Mutating a nanobody against a DUF3037 domain-containing protein

The target is a DUF3037 domain-containing protein: MPYEYAVIRIVPRVERGERVNAGVVLFCRGRRFVGVALGLEPHHRDVLRILDPGIDLDRVQARLEAMRAVAAGESTAGPLAALGPAERFRWLVAPGSTVIQPSAVHAGRCLDPTATLAALYRSLASSLDVPAPRDATVP

The starting nanobody, numbered sequentially like the target, is: QVQLQESGGGLVQPGGSLRLSCAASGSTVSTNDVGWYRQAPGKQREPVAISLSNGVLLYAEPVKGRFTISRDNAQNKVYLQMNSLKPEDTAVYYCWLLRRDILELSWGQGTQVTVSS

Co-folded model of the target and the binder:
């Protein structure tokens, strides 16, 4: 099945442009699936503090949790819960100039979007040393 | 703090038109997601129209082709043009604004729309 994904990046100091990969958002139209896999793991926190010692990581975590609620279509996402999966994905990957900035959207094919999301997260955003995703597309 | 103030509600005959206005302060309409909800007597709140900052427009099925959401960035306002009004459009209409950069949602106090003979 075709899918689309973007890497969720944290940009501690927007003017410097330094980026830390901290999550993945994935959309699979054929399954009506939108999902996220998000940090902040200990290594994400360590690197972000080095890049910006004054960063408010609790606020970053709260914003990541809000993105999870939107992806899931939960009522805590408010009006965004009324959007369909494709529109929720478009919202999650919209370009931004804030502390949380998605990558360009990439495409691939998968059998199981949940498993693909986990594999992309491990490969692109996690601190763990894991094999490349089985899907051919990598940012 | 973002504050939202709706206006333009009232009593109108079936087939008539109204334009709702939502004045925002404390944030800019141009960079944020905005929309309208309504709540009819005895019913749950329901979405009416959504305008995302990326240009996506969404309308609830009962209002498609009759309602139009728009923005006035210079005046920092959101509008809902409501045409061909029907009695089932009778509700309190609420605007909302989502600050995308901090993911903070704000609601207005609502304005009553009554469609009746």
């Amino acid at each position: 099945m075709p899918y689309e994904y973007a890497v969720i990046r944290i940009v501690p100091r927007v003017e410097r442009g330094e980026r830390v990969n901290a999550g993945v958002v994935l959309f699979c139209r054929g399954r009506r699936f939108v999902g996220v896999a998000l940090g902040l793991e200990p290594h994400h926190r360590d690197v972000l503090r080095i890049l910006d010692p004054g960063i408010d990581l609790d606020r970053v975590q709260a914003r990541l949790e809000a993105m999870r609620a939107v992806a899931a279509g939960e009522s805590t996402a408010g009006p965004l819960a009324a959007l369909g999966p494709a529109e929720r994905f478009r919202w999650l990957v919209a370009p931004g100039s804030t502390v949380i900035q998605p990558s360009a959207v990439h495409a691939g094919r998968c059998l199981d979007p949940t498993a693909t999301l986990a594999a992309l997260y491990r490969s692109l955003a996690s601190s763990l040393d894991v094999p490349a995703p089985r899907d051919a597309t990598v940012p | 703090q973002v504050q939202l103030q709706e206006s333009g509600g009232g009593l109108v005959q079936p087939g008539g038109s109204l334009r709702l206005s939502c004045a925002a302060s404390g944030s800019t309409v141009s960079t944020n997601d905005v929309g309208w909800y309504r709540q009819a007597p005895g019913k749950q709140r329901e979405p009416v129209a959504i305008s995302l900052s990326n240009g996506v427009l969404l309308y609830a099925e009962p209002v498609k082709g009759r309602f139009t959401i728009s923005r006035d960035n210079a005046q920092n306002k959101v509008y809902l043009q409501m045409n061909s009004l029907k009695p089932e459009d009778t509700a309190v209409y609420y605007c909302w604004l989502l600050r995308r950069d901090i993911l903070e949602l704000s609601w207005g106090q609502g304005t009553q729309v009554t469609v009746s003979s």

All structures and outcomes here come from computation rather than experiment.

The first mutant, Asp33→Phe in the nanobody's CDR1, is predicted to destabilize the complex severely. Asp33 hydrogen-bonds to the target's Trp91, whereas a phenyl ring adds bulk and has no oxygen to accept that bond. The mutant cannot be placed reliably on the target, so this explanation is an inference.

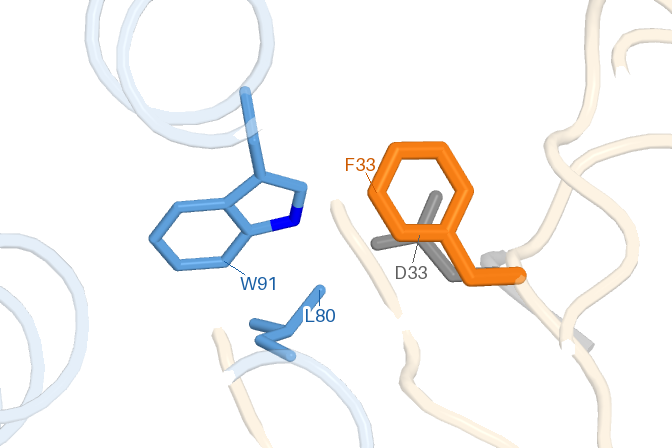
Asp33→Phe beside target Leu80 and Trp91, with the old side chain gray, the new one orange and target residues blue. Each close-up shows one of several predicted models, with close polar atoms joined by dashes; the text counts only contacts that most of the models share.

Ile102→Val, in CDR3, is predicted to be harmless, with no real gain either. Both side chains only graze the target's Arg63, so the deleted methyl group probably does little. The starting design remains the parent sequence, the one each new mutant is built on and compared with.

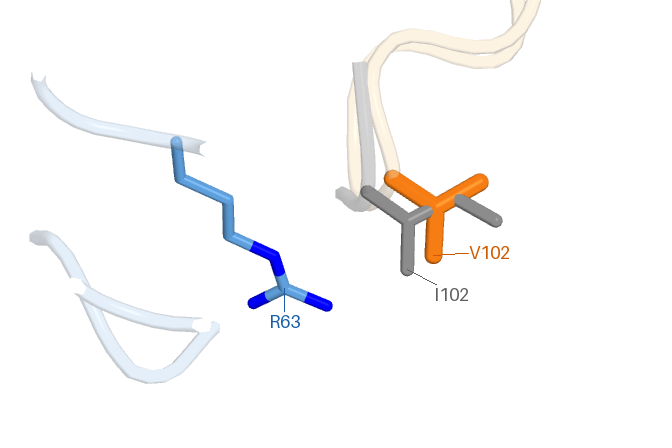
Ile102→Val next to target Arg63.

Reversing a CDR3 charge with Arg100→Glu is predicted to be very harmful. The arginine lies against target Trp91 and hydrogen-bonds to the backbone of Trp91 and Ala94. Glutamate is shorter and cannot donate to backbone carbonyls, which may be why no convincing binding mode emerges.

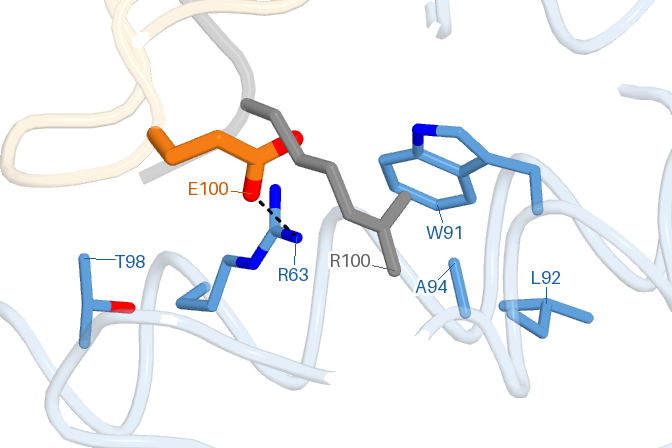
Arg100→Glu with target Arg63, Trp91, Ala94 and Thr98.

In CDR2, Leu58→Lys is predicted to stabilize the complex. Leucine touches the target's Leu83 and Glu87, while lysine keeps only Leu83. A positive charge near Glu87 could be favorable, but no salt bridge appears, and the contacts alone do not explain the gain. Lys58 enters the parent sequence.

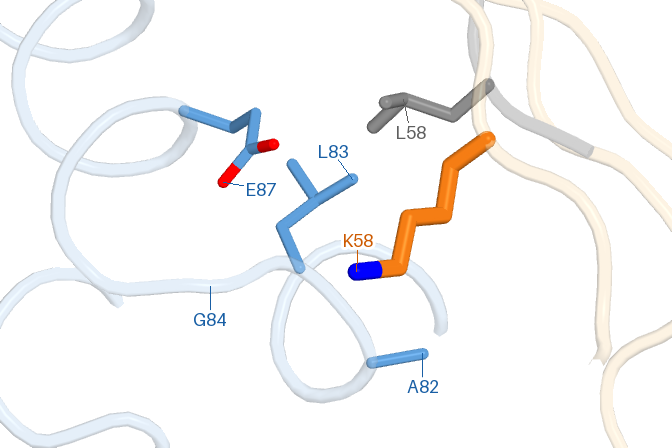
Leu58→Lys near target Leu83 and Glu87.

The next mutant combines Lys58→Val with Trp96→Thr and Asp101→Ala in CDR3, and is predicted to be strongly destabilizing. In the parent sequence, these residues respectively touch target Leu83, rest on Pro79 and make a backbone hydrogen bond to Arg63. All three side chains shrink, and without a dependable model of the complex, none can be singled out.

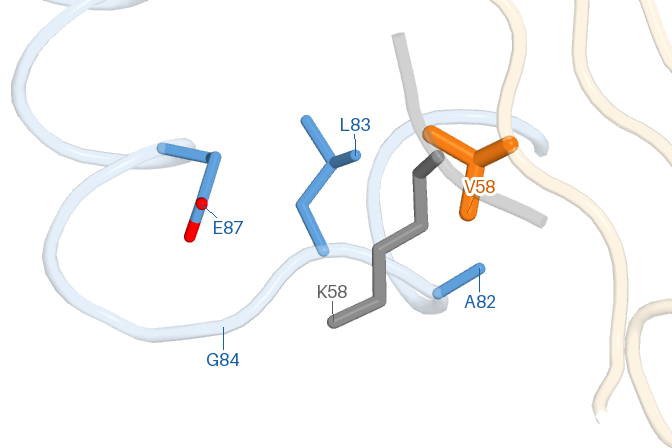
Lys58→Val near target Leu83 and Glu87.

Asp33→Val is predicted to do serious harm. Valine is close to aspartate in size but cannot hydrogen-bond to target Trp91. The mutant's placement is uncertain, though the result suggests that bulk was not phenylalanine's only problem.

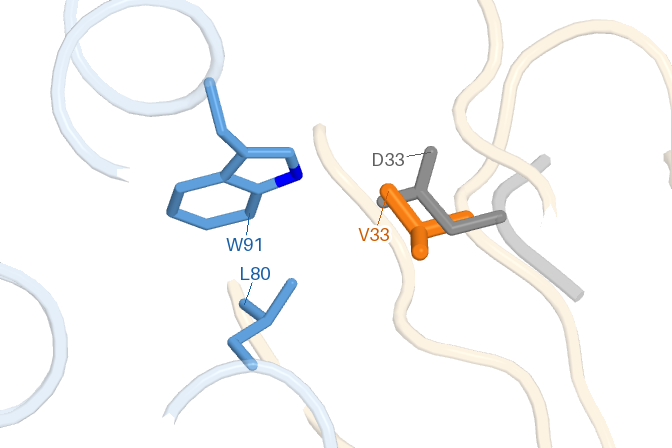
Asp33→Val beside target Leu80 and Trp91.

On its own, Trp96→Ile is predicted to destabilize the complex greatly, and it yields no trustworthy arrangement. The indole sits against target Pro79, and proline rings pair well with aromatic faces. A smaller, branched side chain probably cannot supply that surface.

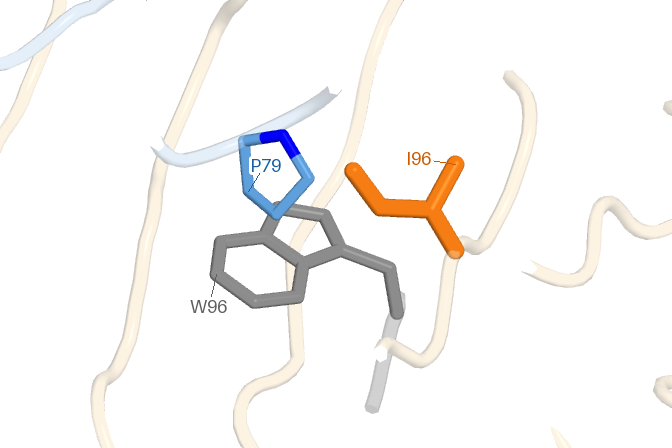
Trp96→Ile with target Pro79.

The Arg100→Gln mutant is predicted to be harmful. Glutamine only brushes target Trp91 and Thr98, giving up arginine's packing and its bonds to the Trp91 and Ala94 backbone. The nanobody's Asp101 also loses its backbone hydrogen bond to target Arg63. A neutral amide costs less than glutamate did, but arginine's reach and charge seem to matter.

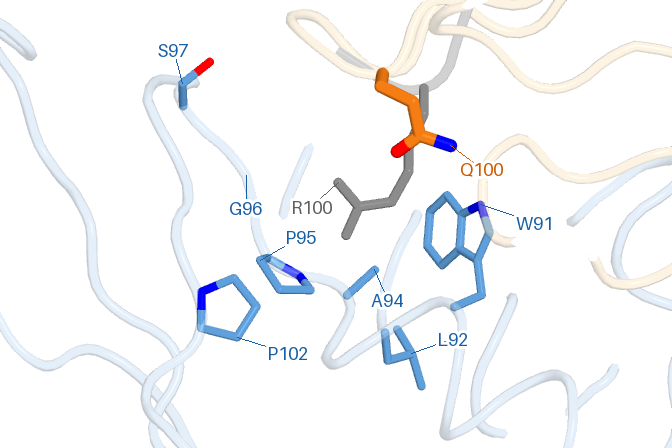
Arg100→Gln among target Trp91, Ala94 and Pro95.

Together, Val56→Gln in CDR2 and Trp96→Tyr and Leu103→Trp in CDR3 are predicted to be highly destabilizing. In the parent sequence, Val56 meets target Glu87, Trp96 meets Pro79, and Leu103 fits against Arg63, Ala66 and Trp91. Tryptophan might crowd that last site, or tyrosine cover the proline less well, but there is no reliable structure to decide from.

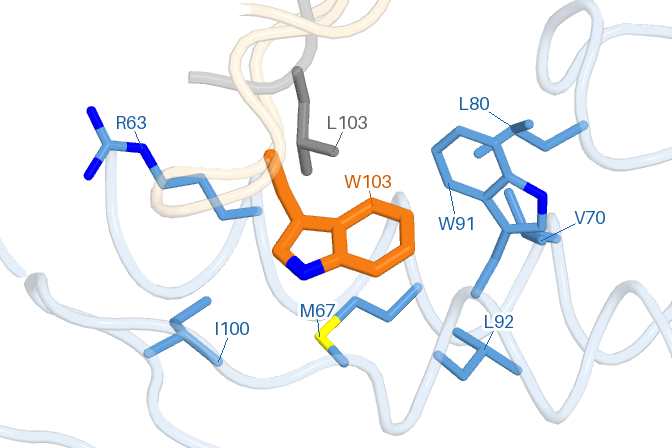
Leu103→Trp among target Arg63, Met67, Leu80 and Trp91.

Asp33→Asn is predicted to be very harmful, leaving the nanobody without a well-defined position. Asparagine keeps aspartate's shape and could in principle still accept a hydrogen bond from target Trp91. The implication is that the charged carboxylate itself matters.

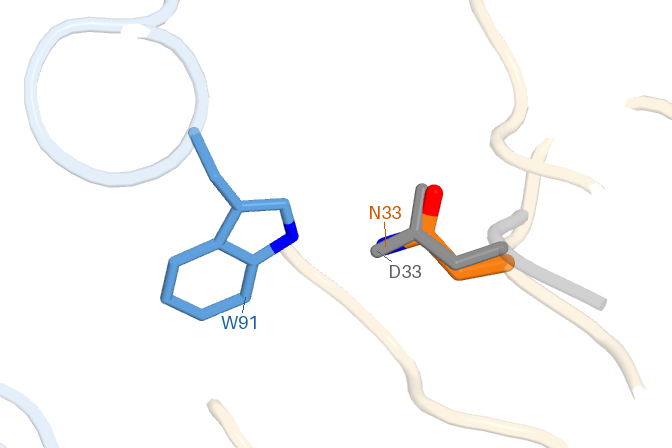
Asp33→Asn beside target Trp91.

Back in CDR3, Asp101→Tyr is predicted to destabilize the complex. Tyrosine bonds to the target's Pro95 backbone, lies against Gly96 and Thr98, and makes a backbone hydrogen bond to Thr98. However, the bond to target Arg63 disappears, and the nanobody's framework Trp107 leaves target Pro79. The new contacts apparently fail to repay those losses.

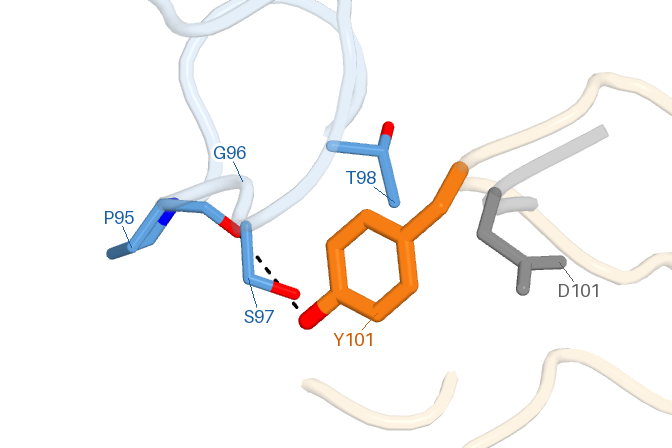
Asp101→Tyr along target Pro95, Gly96, Ser97 and Thr98.

The CDR2 mutation Leu52→Ser is predicted to be harmful. Leucine presses against target Trp91, which the small, polar serine scarcely reaches. Nanobody Asp33 gains some packing on that ring, while Trp107 loses touch with target Pro79. Reduced nonpolar cover over both target residues is a plausible cause.

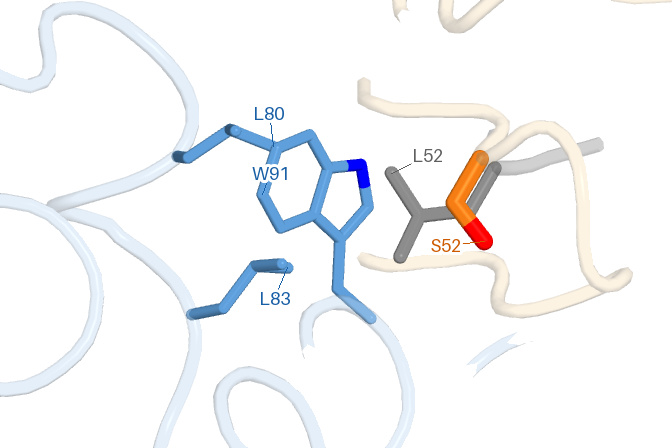
Leu52→Ser with target Leu80, Leu83 and Trp91.

Leu105→Arg, in CDR3, is predicted to destabilize the complex sharply. Arginine abandons target Pro79 to lie against Ala77 and bond to its backbone. Nanobody Ile50 picks up a Pro79 contact, but framework Tyr37 loses its own, and Asp101 loses its bond to target Arg63. A flexible, charged side chain seems a poor exchange for packing around the proline.

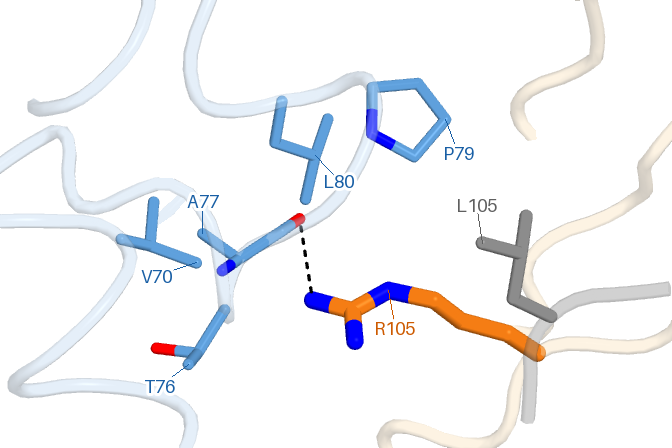
Leu105→Arg near target Ala77, Pro79 and Leu80.

A mutant carrying Ile50→Val in CDR2 with Ile102→Val and Leu103→Ile is predicted to be harmful. Val50 only skims target Leu83 and Pro79, and Asp101 loses its backbone bond to target Arg63. There are gains too: Val102 settles against target Arg63, Ile103 adds target Met67, and Lys58 forms a salt bridge with target Glu87. Extra contacts evidently do not guarantee a better prediction.

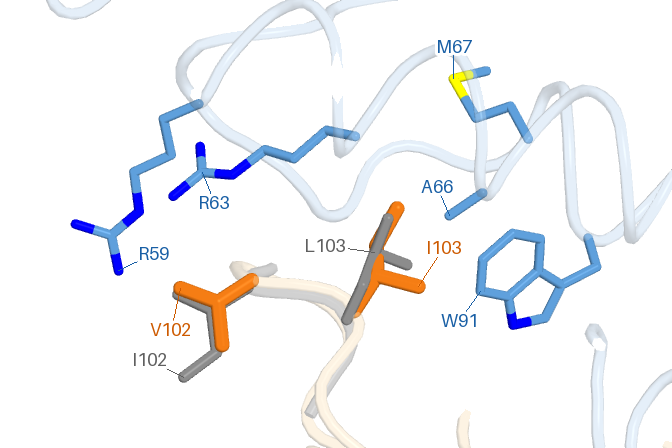
Leu103→Ile and Ile102→Val with target Arg63, Ala66, Met67 and Trp91.

Taken alone, Ile50→Val is predicted to destabilize the complex, so it could account for the preceding result. Valine still contacts target Leu83, and no lost partner explains the cost. Isoleucine's extra methyl group may simply make a snugger fit.

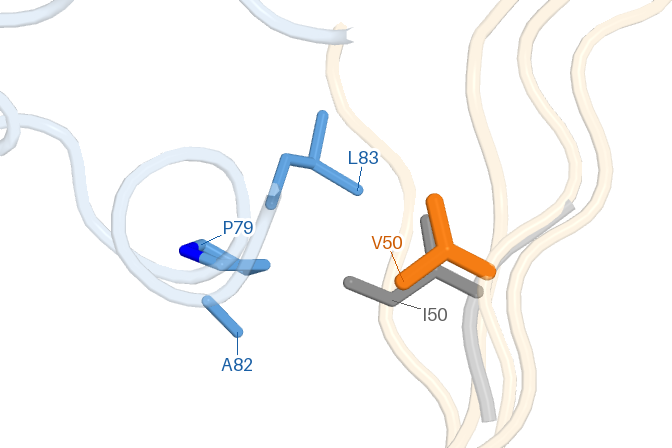
Ile50→Val near target Pro79, Ala82 and Leu83.

Asp33→Tyr is predicted to be severely harmful, and no credible complex results. Tyrosine has a hydroxyl, but at the far end of a bulky, neutral ring it is unlikely to replace the carboxylate's bond to target Trp91.

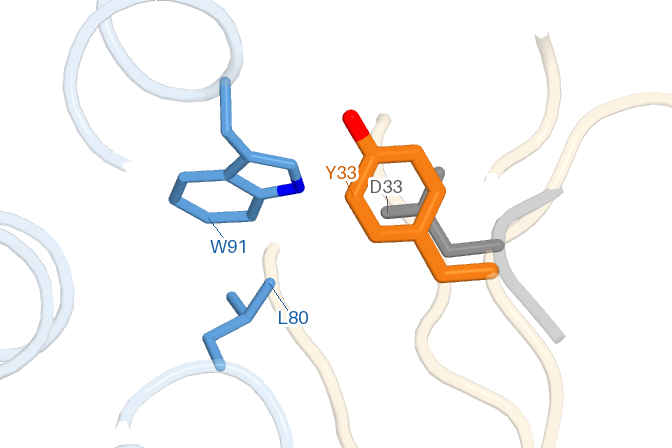
Asp33→Tyr beside target Leu80 and Trp91.

The Leu105→Tyr mutation is predicted to be helpful. Tyrosine keeps the contact with target Pro79, extends it to Gly78, and hydrogen-bonds to the backbone of Ala77 and Leu80. Unlike arginine, it adds polar bonds while still covering the proline, which seems to outweigh the loss of Arg100's bond to target Ala94. Tyr105 joins Lys58 in the parent sequence.

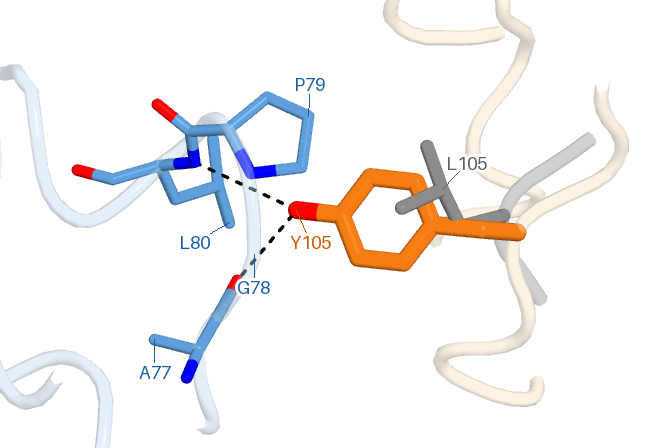
Leu105→Tyr along target Ala77, Gly78, Pro79 and Leu80.

Combining Ile102→Glu, Leu103→Gln and Tyr105→Trp is predicted to stabilize the complex. Glu102 leaves target Arg63 and just grazes Arg59, while Gln103 keeps target Arg63 and Ala66 but loses Trp91. Trp105 gives up tyrosine's hydrogen bonds and lies across target Pro79 and Leu80. Elsewhere, Arg100 regains the target's Ala94 backbone and adds that of Pro95, Val56 reaches target Arg90, and Leu98 loses target Leu80. Polar residues may suit the arginine-bearing helix, and an indole the proline, but no mutation can be credited separately. All three are kept.

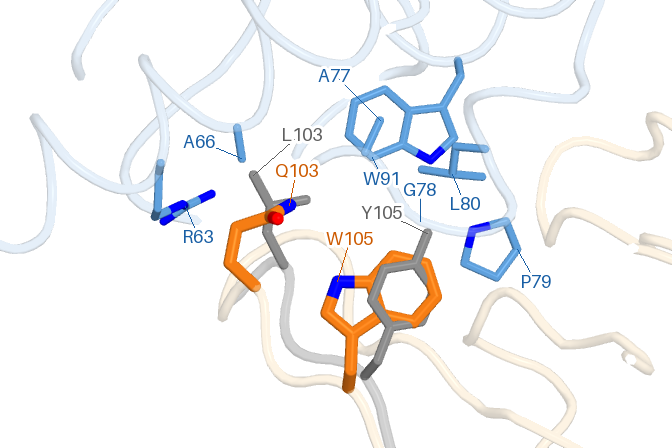
Tyr105→Trp and Leu103→Gln with target Arg63, Ala66, Pro79, Leu80 and Trp91.

That mutant is the best design overall. It carries Leu58→Lys, Ile102→Glu, Leu103→Gln and Leu105→Trp, and is predicted to form a far more stable complex than the starting nanobody, with a confidently modelled interface.

Its sequence is: QVQLQESGGGLVQPGGSLRLSCAASGSTVSTNDVGWYRQAPGKQREPVAISLSNGVLKYAEPVKGRFTISRDNAQNKVYLQMNSLKPEDTAVYYCWLLRRDEQEWSWGQGTQVTVSS

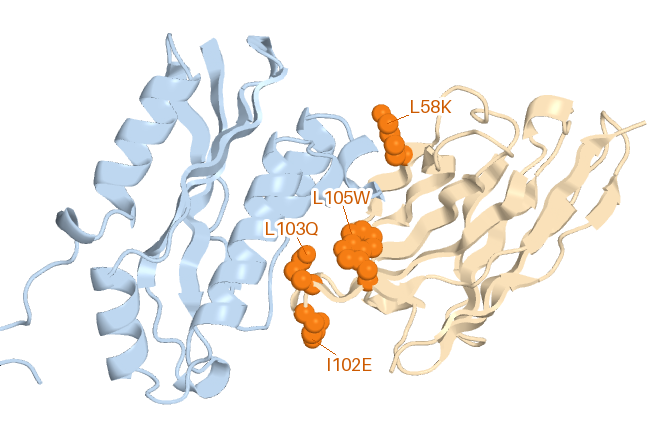
The final complex, with the target pale blue, the nanobody pale orange and side chains that differ from the start as orange spheres.

Against this target, the predictions favor a binder that engages both Trp91 and the nonpolar patch of Pro79, Leu80 and Leu83. Around Trp91, they favor the nanobody's aspartate at 33 to accept a hydrogen bond, leucine at 52 to cover the ring, and arginine at 100 to reach the neighboring backbone. Around Pro79, they favor tryptophan at 96 and a large aromatic at 105, alongside framework Tyr37 and Trp107, which were never mutated. Against Leu83, isoleucine is preferred to valine at 50, and lysine to leucine at 58.

Near the target's Arg63, the predictions favor keeping Asp101, which forms a salt bridge with it in the final model, and they accommodate polar residues at 102 and 103, at least together with Trp105. They argue against replacing Asp33 or Arg100, even with neutral amides, against shrinking the side chains at 50, 52 or 96, and against trading contact with target Pro79 for new hydrogen bonds.